Mutations in a minibinder against a Bacteroidota gliding motility protein

The target is a gliding motility protein from Bacteroidota, and the sequence used here may be one domain of it. The binding site is a largely hydrophobic face of β-strands, rich in tyrosines and bordered by loops and helices.

Target sequence: MKSISLIIAIAMSVSLIAQNNEKGDKKSNEIMDKFTVKTESYNNFMAEFTYKMENEEAGIDESKVGELTVEGNKYNLKIAGQEVISDGETIWTYIEDAEEVQVNDVEEGEDAITPNNLLTAYNKDYKSNFVKEAFVYGTSAYIIDLKPSEGKSFSKVRLTIDKEELQILEITIFDKNGSTYSYIISKFDPNIEIDEGLFSFDSNKFPDVDVVDMR

Starting binder sequence: MFSFSEIFKVAEKIFKEFDKLIDIIIKTKDNPEKKKEYEEAIEKWRKLYLENPVKLVQAYVRERRRQ

Predicted complex (target, then binder):
């Protein structure tokens, strides 16, 4: 049985229009419950995404394309000229331009920030609000905002969820300093057939690679 | 629902670091007398920006491992 929830974290709250519409709150809870059930049913998934950070005042407008494949505690993340791979026991960080692979053990830790962590916390530390239905990315979508309960580090997280598939299309984190951090999903394939070699690094296929074993 | 307070604390920590760097960048941007401070902040921000997706994936699978 699998609990797969790296569908990007959901924290809601904006269009924090001072909530005077009970129907909106109830609607967002219903949508989030259905979304959660569906995403927890996936055995694995692959996603192609664009990771953007924007802050006009700072003159920052950065964008990187990535590809993530996850099955259980195994993953392969390709982004920014790196491929970060884990089989659940070992982490390989392959840096293409340096022809180097760094090898680490998987650590137990509490320094995690994930989209999934935000999603799984939404019932306790976040309040959801239904903003609207919108037509975006060629489909009808629900727009839901999540607000942190104390309003601490960021103002809100906005979720764009495909109405028919209940599939995340975009996550945008609005920071209090005017920054936005967006994950825009261009492709999402759940329950796919995954090549066994995707979750490990075979140095025999890269004879010129310098192995930096940090275990 | 489970307690995720530690995970939320980690999330706040990373975005707090982004906030610090962005504040420095804004205050030093286009000021020739603070060019070195600006360049150091940009470099630190760029490093954190590139590390963030990796940290997010690693945190997700760590959480899954504990279940």
């Amino acid at each position: 049985m699998k609990s797969i929830s790296l569908i990007i974290a959901i924290a809601m709250s904006v269009s924090l229009i001072a909530q005077n519409n009970e129907k909106g709150d109830k609607k967002s809870n219903e949508i989030m419950d259905k979304f959660t059930v569906k995403t927890e049913s996936y055995n694995n998934f692959m996603a192609e995404f664009t990771y953007k950070m924007e802050n006009e005042e700072a003159g920052i407008d950065e964008s990187k394309v990535g590809e993530l494949t996850v099955e259980g505690n195994k993953y392969n993340l390709k982004i920014a000229g790196q491929e970060v791979i884990s089989d659940g026991e070992t982490i390989w960080t392959y840096i293409e331009d340096a022809e180097e692979v760094q090898v680490n053990d998987v650590e137990e830790g509490e320094d995690a920030i994930t989209p999934n962590n935000l999603l799984t916390a939404y019932n306790k530390d976040y309040k959801s609000n239904f903003v609207k239905e919108a037509f975006v990315y060629g489909t009808s979508a629900y727009i839901i905002d999540l607000k942190p309960s104390e309003g601490k580090s960021f103002s809100k997280v906005r979720l764009t969820i495909d109405k028919e598939e209940l599939q995340i299309l975009e996550i945008t984190i609005f920071d209090k300093n005017g920054s936005t951090y967006s994950y825009i999903i261009s492709k999402f394939d759940p329950n796919i057939e995954i090549d066994e070699g995707l979750f490990s690094f075979d140095s025999n296929k890269f004879p010129d690679v310098d192995v930096v074993d940090m275990r | 629902m489970f307690s995720f307070s530690e995970i939320f604390k980690v999330a706040e920590k990373i975005f707090k670091e982004f906030d610090k760097l962005i504040d420095i960048i804004i205050k030093t941007k286009d000021n020739p007398e603070k060019k070195k401070e600006y360049e150091e902040a940009i470099e630190k921000w760029r490093k954190l920006y590139l590390e963030n997706p990796v940290k997010l994936v690693q945190a997700y699978v760590r959480e899954r491992r504990r279940q």

Every structure here is computed, and each verdict rests on a predicted assessment of the interface, with no affinity measured.

The 67-residue binder has two helices. In the starting model, helix 1 runs from target Tyr126 past Ile173 and Tyr181 to Ala58. Helix 2 returns across target Met53, Tyr51, Leu77 and Tyr75. Each design is made from, and compared with, the best one so far, called the reference.

Design 1. Y49F, in helix 2, makes the modelled interaction stronger. Binder Tyr49 hydrogen-bonds to the backbone of target Tyr51 and Glu62 and lies against both, as well as Met53 and Lys64. Phenylalanine gives up those bonds but keeps the packing and extends it to target Ser63, while binder Asn52 settles against target Tyr51. The ring seems to be the useful part, and the hydroxyl's bonds may not repay the cost of removing it from water. This design becomes the reference.

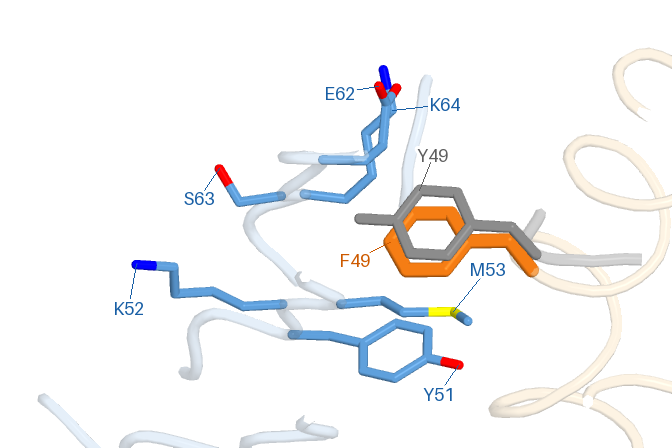
Y49F is shown with the old side chain in gray, the new one in orange, and target residues including Tyr51, Met53, Glu62 and Lys64 in blue. Here and below, any dashes link polar atoms that lie close in one sampled model; the description keeps to bonds found in a majority of the models.

Design 2. With E12D and F15I in helix 1, the binder is far more likely to bind, by the model. Binder Glu12 only grazes target Lys152, whereas Asp12 rests against target Lys152 and Phe154 and hydrogen-bonds to both the backbone and side chain of Ser153. Binder Ile15 retains the phenylalanine's contacts with target Ile173 and Tyr181 and adds Phe154. The pose shifts: binder Phe8 reaches target Val157, binder Leu56 meets target Tyr183, and the backbone of binder Phe49 bonds to target Tyr51, while contacts with target Leu16 and Ile113 are lost. The smaller side chains may let the helix sit closer to the target loop, although neither can be credited alone. Both are carried forward.

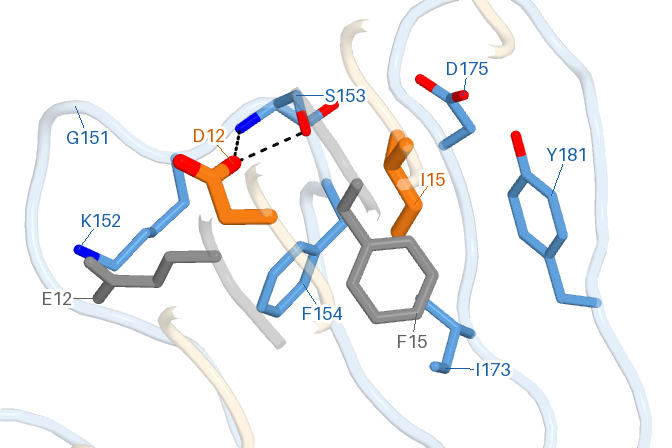
E12D and F15I are shown with target Lys152, Ser153, Phe154, Ile173 and Tyr181.

Design 3. F49E is expected to hurt greatly. Where binder Phe49 covers target Tyr51, Met53 and Glu62 through Lys64, glutamate merely brushes target Lys2, Tyr51 and Lys64. Neighbouring binder residues Leu50, Asn52 and Pro53 also lose packing. A carboxylate probably cannot replace a broad nonpolar ring here, and target Glu62 may repel it. The reference keeps Phe49.

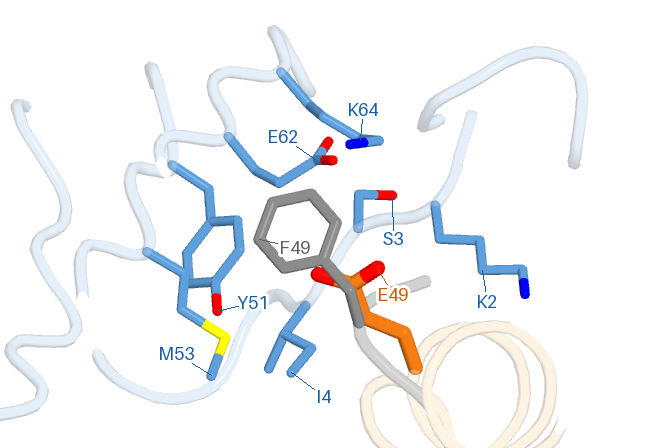
F49E is shown with target Lys2, Tyr51, Met53, Glu62 and Lys64.

Design 4. K29V and V57W leave the modelled interaction about the same. Lys29, in the binder's loop, skims target Glu57 and Ala58, and valine there makes no lasting contact. In helix 2, binder Trp57 keeps the valine's partners, target Leu68 and Tyr75, and adds Ile4, Val70 and Leu77. Other contacts come and go, with binder Val54 losing target Leu77. The large ring apparently fits, but the wider contact brings no net benefit in this pair, and neither mutation is kept.

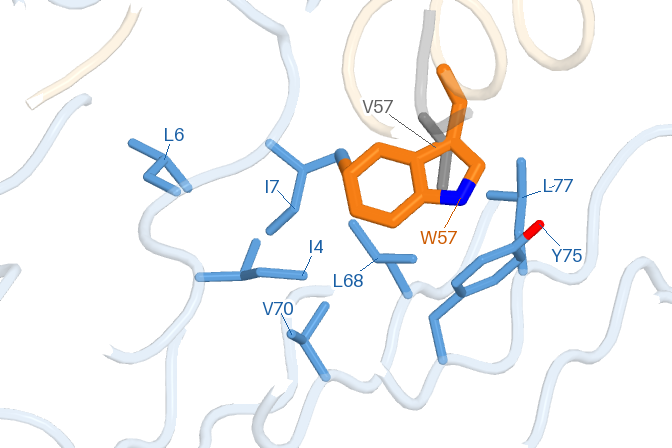
V57W is shown with target Ile4, Leu68, Val70, Tyr75 and Leu77.

Design 5. F8W, in helix 1, is expected neither to help nor to hurt. Like binder Phe8, tryptophan lies against target Tyr126, Phe154 and Val157, and it also reaches Met12. The pose shifts, separating binder Phe2 from target Glu40 and binder Leu56 from target Tyr183. These gains and losses may cancel, and the reference is unchanged.

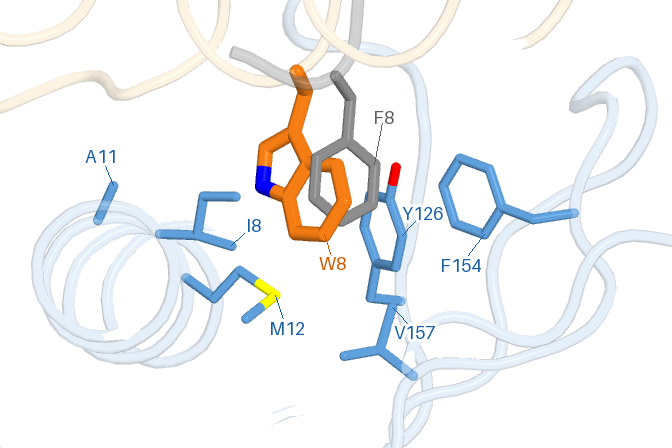
F8W is shown with target Met12, Tyr126, Phe154 and Val157.

Design 6. The modelled interaction gets much weaker with I15Y. Binder Tyr15 still touches target Ile173 and Tyr181 and gains a hydrogen bond to Tyr183, but it lacks the isoleucine's contact with target Phe154. As the pose shifts, binder Asp12 loses its bond to the backbone of target Ser153, and binder Phe8 leaves target Val157. The longer side chain plausibly pushes helix 1 away from that loop, at a cost the new bond cannot cover. Ile15 stays in the reference.

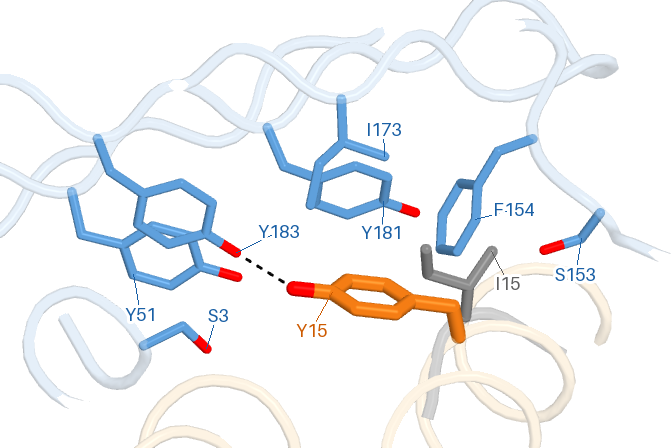
I15Y is shown with target Ser153, Phe154, Ile173, Tyr181 and Tyr183.

Design 7. V54M, in helix 2, makes the design less likely to bind, by the model. Binder Val54 sits against target Leu77 and Val84, whereas methionine holds only Val84. The binder shifts, gaining contacts with target Lys2 and Leu6 but losing others, including those of binder Asn52 with target Tyr51 and binder Leu56 with target Tyr183. A short, branched side chain appears to suit this patch better than a long, flexible one. The mutation is dropped.

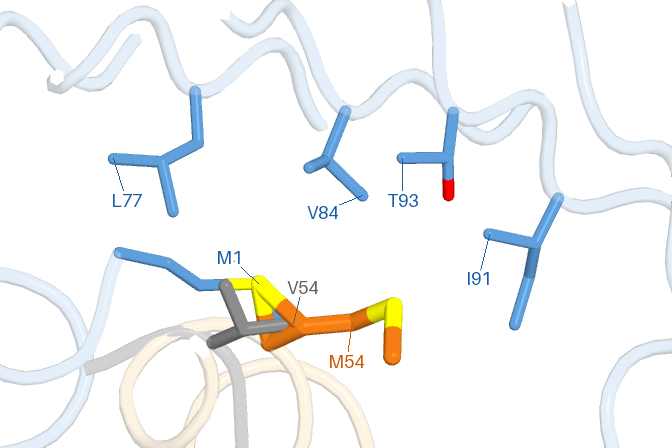
V54M is shown with target Leu77, Val84, Ile91 and Thr93.

Design 8. Together, F8P and F49W are expected to hurt. Binder Pro8 retains target Tyr126 but loses Phe154 and Val157. Binder Trp49 covers the same target residues as phenylalanine, and a side-chain hydrogen bond to target Tyr51 replaces the backbone one. The pose also shifts. Proline offers less surface and can disturb a helix, making it a plausible cause, but neither mutation is tested alone. The reference keeps both phenylalanines.

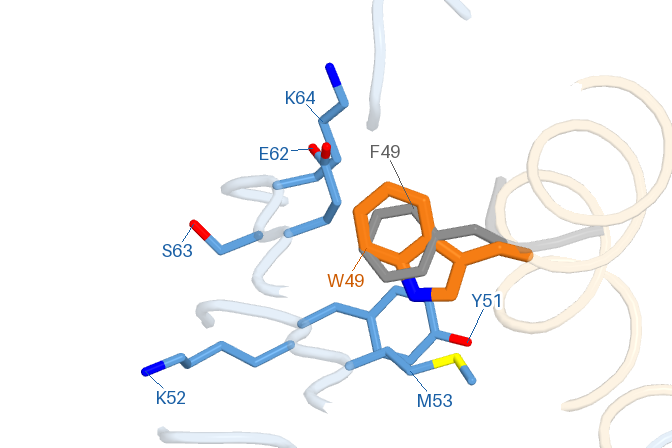
F49W is shown with target Tyr51, Met53, Glu62, Ser63 and Lys64.

Design 9. K29L with F49V leaves the binder far less likely to bind, by the model. In the reference, binder Lys29 makes only glancing contact, while binder Phe49 spans the target strands carrying Tyr51 and Glu62. The variant cannot be placed reliably on the target, so there are no new contacts to interpret. Loss of the ring is the likelier cause, in line with design 3, though a contribution from K29L cannot be excluded. Neither mutation is kept.

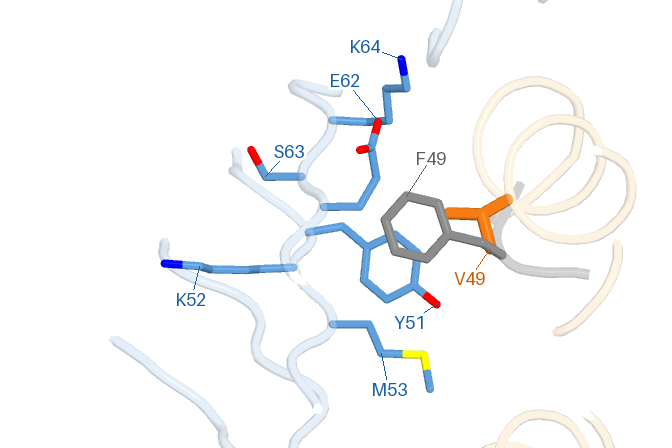
F49V is laid onto the reference pose, beside target Tyr51, Met53, Glu62 and Lys64.

Design 10. S3D and F4I, near the binder's N-terminus, make little difference to predicted binding. Binder Ser3 lightly touches target Tyr122, and aspartate is similarly marginal at target Ala121. At binder position 4, isoleucine exchanges the phenylalanine's contact with target Leu146 for one with Tyr126. One nonpolar contact seems to serve about as well as the other, and the reference stands.

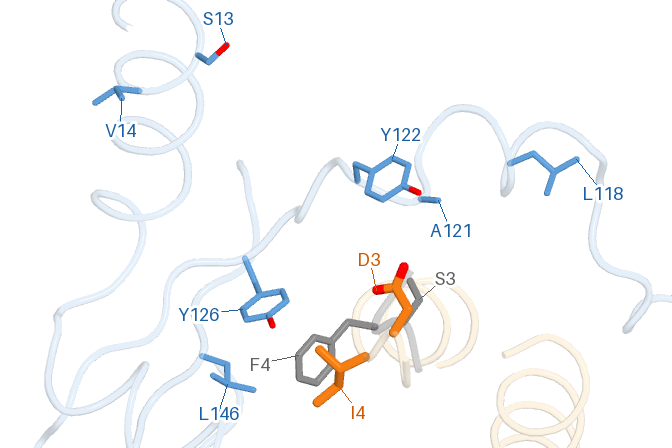
S3D and F4I are shown with target Ala121, Tyr122, Tyr126 and Leu146.

Design 11. With E63A and R66K, near the end of helix 2, the modelled interaction holds roughly steady. Binder position 63 has no stable partner as either glutamate or alanine. Binder Arg66 skirts target Asp111, Ala112 and Ile113, while lysine grazes only Ile113. The pose shifts and binder Phe2 leaves target Glu40, but both mutated positions appear peripheral. The pair is not carried forward.

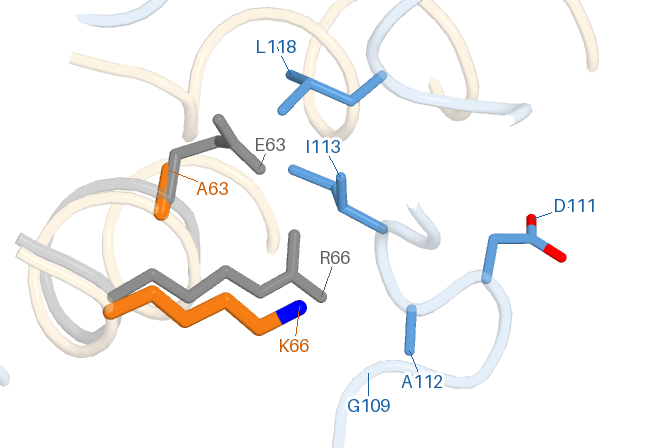
E63A and R66K are shown with target Asp111, Ala112, Ile113 and Leu118.

Design 12. E63Q is about as likely to bind as the reference, by the model. Neither side chain engages the target consistently. Together with design 11, this suggests that the charge at binder position 63 matters little, and glutamate remains.

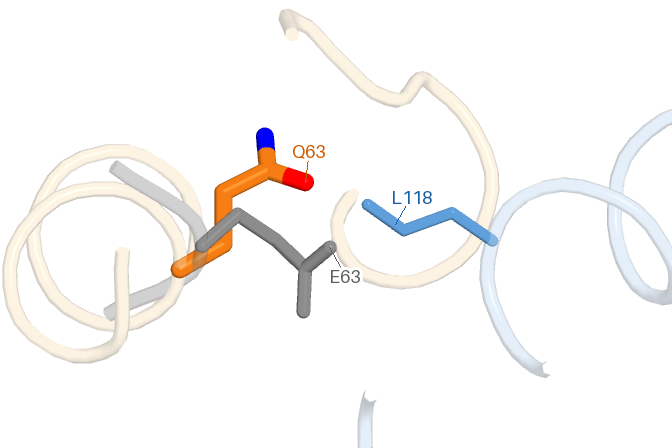
E63Q is shown with target Leu118.

Design 13. L56Q, in helix 2, has little expected effect. Binder Leu56 rests on target Tyr183, which glutamine scarcely reaches, and elsewhere binder Ser5 gains a hydrogen bond to target Asp125. Either the leucine contact is worth little or the new bond offsets its loss. The reference keeps leucine.

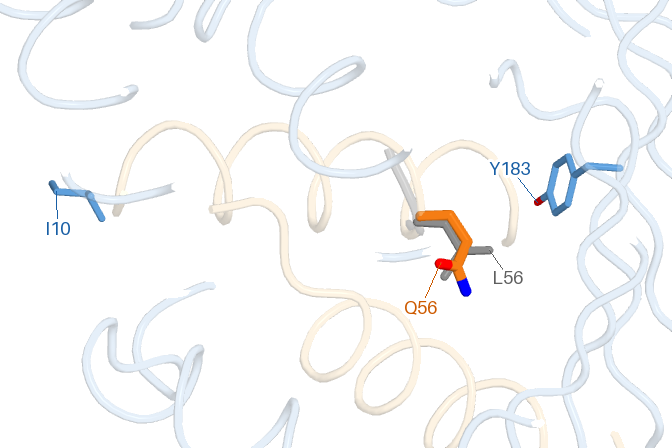
L56Q is shown with target Ile10 and Tyr183.

Design 14. The modelled interaction gets stronger with N52M and Y60F, both in helix 2. Binder Met52 gives up the asparagine's hydrogen bond to target Tyr51, but stays against that ring and also reaches target Tyr181. Binder Tyr60 only brushes target Phe45 and Val70, whereas phenylalanine lies against Ile7 and Ile10 of the target's N-terminal helix. Binder Leu50 loses target Lys64. Both mutations replace a polar side chain with a more hydrophobic one beside nonpolar surface, which may explain their joint benefit. This design becomes the reference.

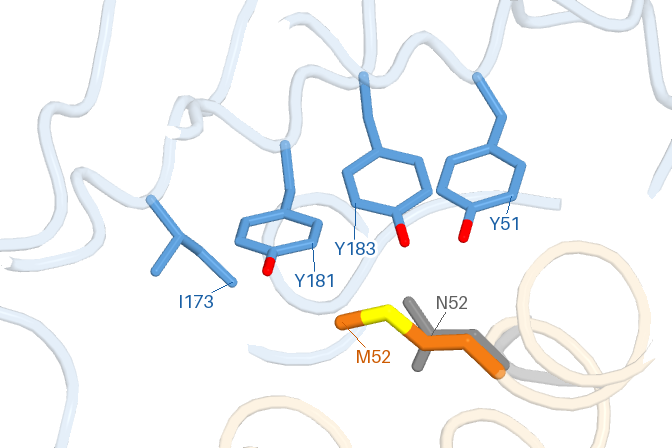
N52M is shown with target Tyr51, Ile173, Tyr181 and Tyr183.

Design 15. K29Q and F60Y leave predicted binding essentially level. Binder Gln29 trades the lysine's packing against target Ala58 for a hydrogen bond to the backbone of target Glu57. The restored binder Tyr60 now meets target Ile7 and Ile10, just as phenylalanine does. This suggests that N52M supplies more of the gain in design 14, although the accompanying K29Q prevents a clean separation. Neither mutation is kept.

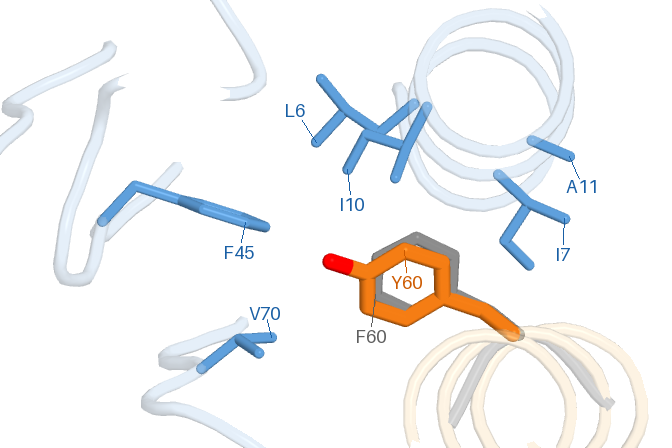
F60Y is shown with target Ile7, Ile10, Phe45 and Val70.

The best overall is design 14, which carries E12D, F15I, Y49F, N52M and Y60F. Its interface is predicted with confidence, and its modelled interaction is far stronger than that of the starting binder.

Final binder sequence: MFSFSEIFKVADKIIKEFDKLIDIIIKTKDNPEKKKEYEEAIEKWRKLFLEMPVKLVQAFVRERRRQ

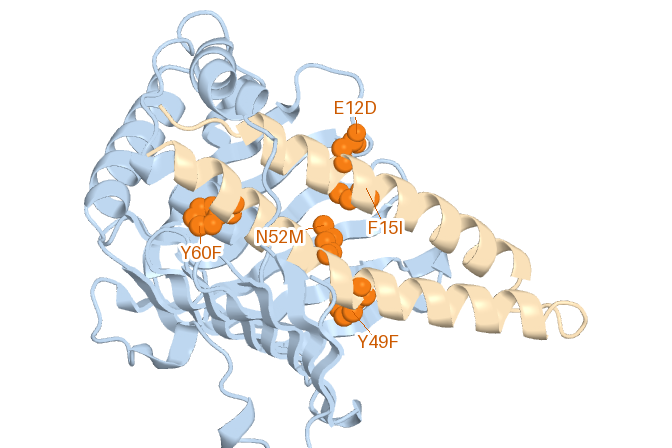
The whole final complex is shown with the target in pale blue, the binder in pale orange, and the side chains that differ from the start as orange spheres.

Against this target, the predictions favor a well-fitted hydrophobic face with hydrogen bonds at its edge. On binder helix 2, they favor an aromatic ring at position 49, with phenylalanine preferred to tyrosine, over target Tyr51, Met53 and Glu62 through Lys64. They also favor a compact valine at binder position 54 and, probably, methionine at 52 to bridge target Tyr51 and Tyr181. Either phenylalanine or tyrosine appears to serve at binder position 60. On helix 1, the favored pair is binder Asp12, bonded to target Ser153, and binder Ile15, against target Ile173 and Tyr181, with phenylalanine or tryptophan at binder position 8. Binder Phe18, Ile22 and Trp45 gather around target Met53, but their preferences are untested.

The predictions disfavor glutamate at binder position 49, tyrosine at 15 and methionine at 54. Valine at 49 and proline at 8 are also suspect, though each is seen only alongside another mutation. Changes at binder positions 3, 4, 29, 56, 57, 63 and 66 bring no predicted gain, and an extra contact or hydrogen bond is not by itself a sign of a better design.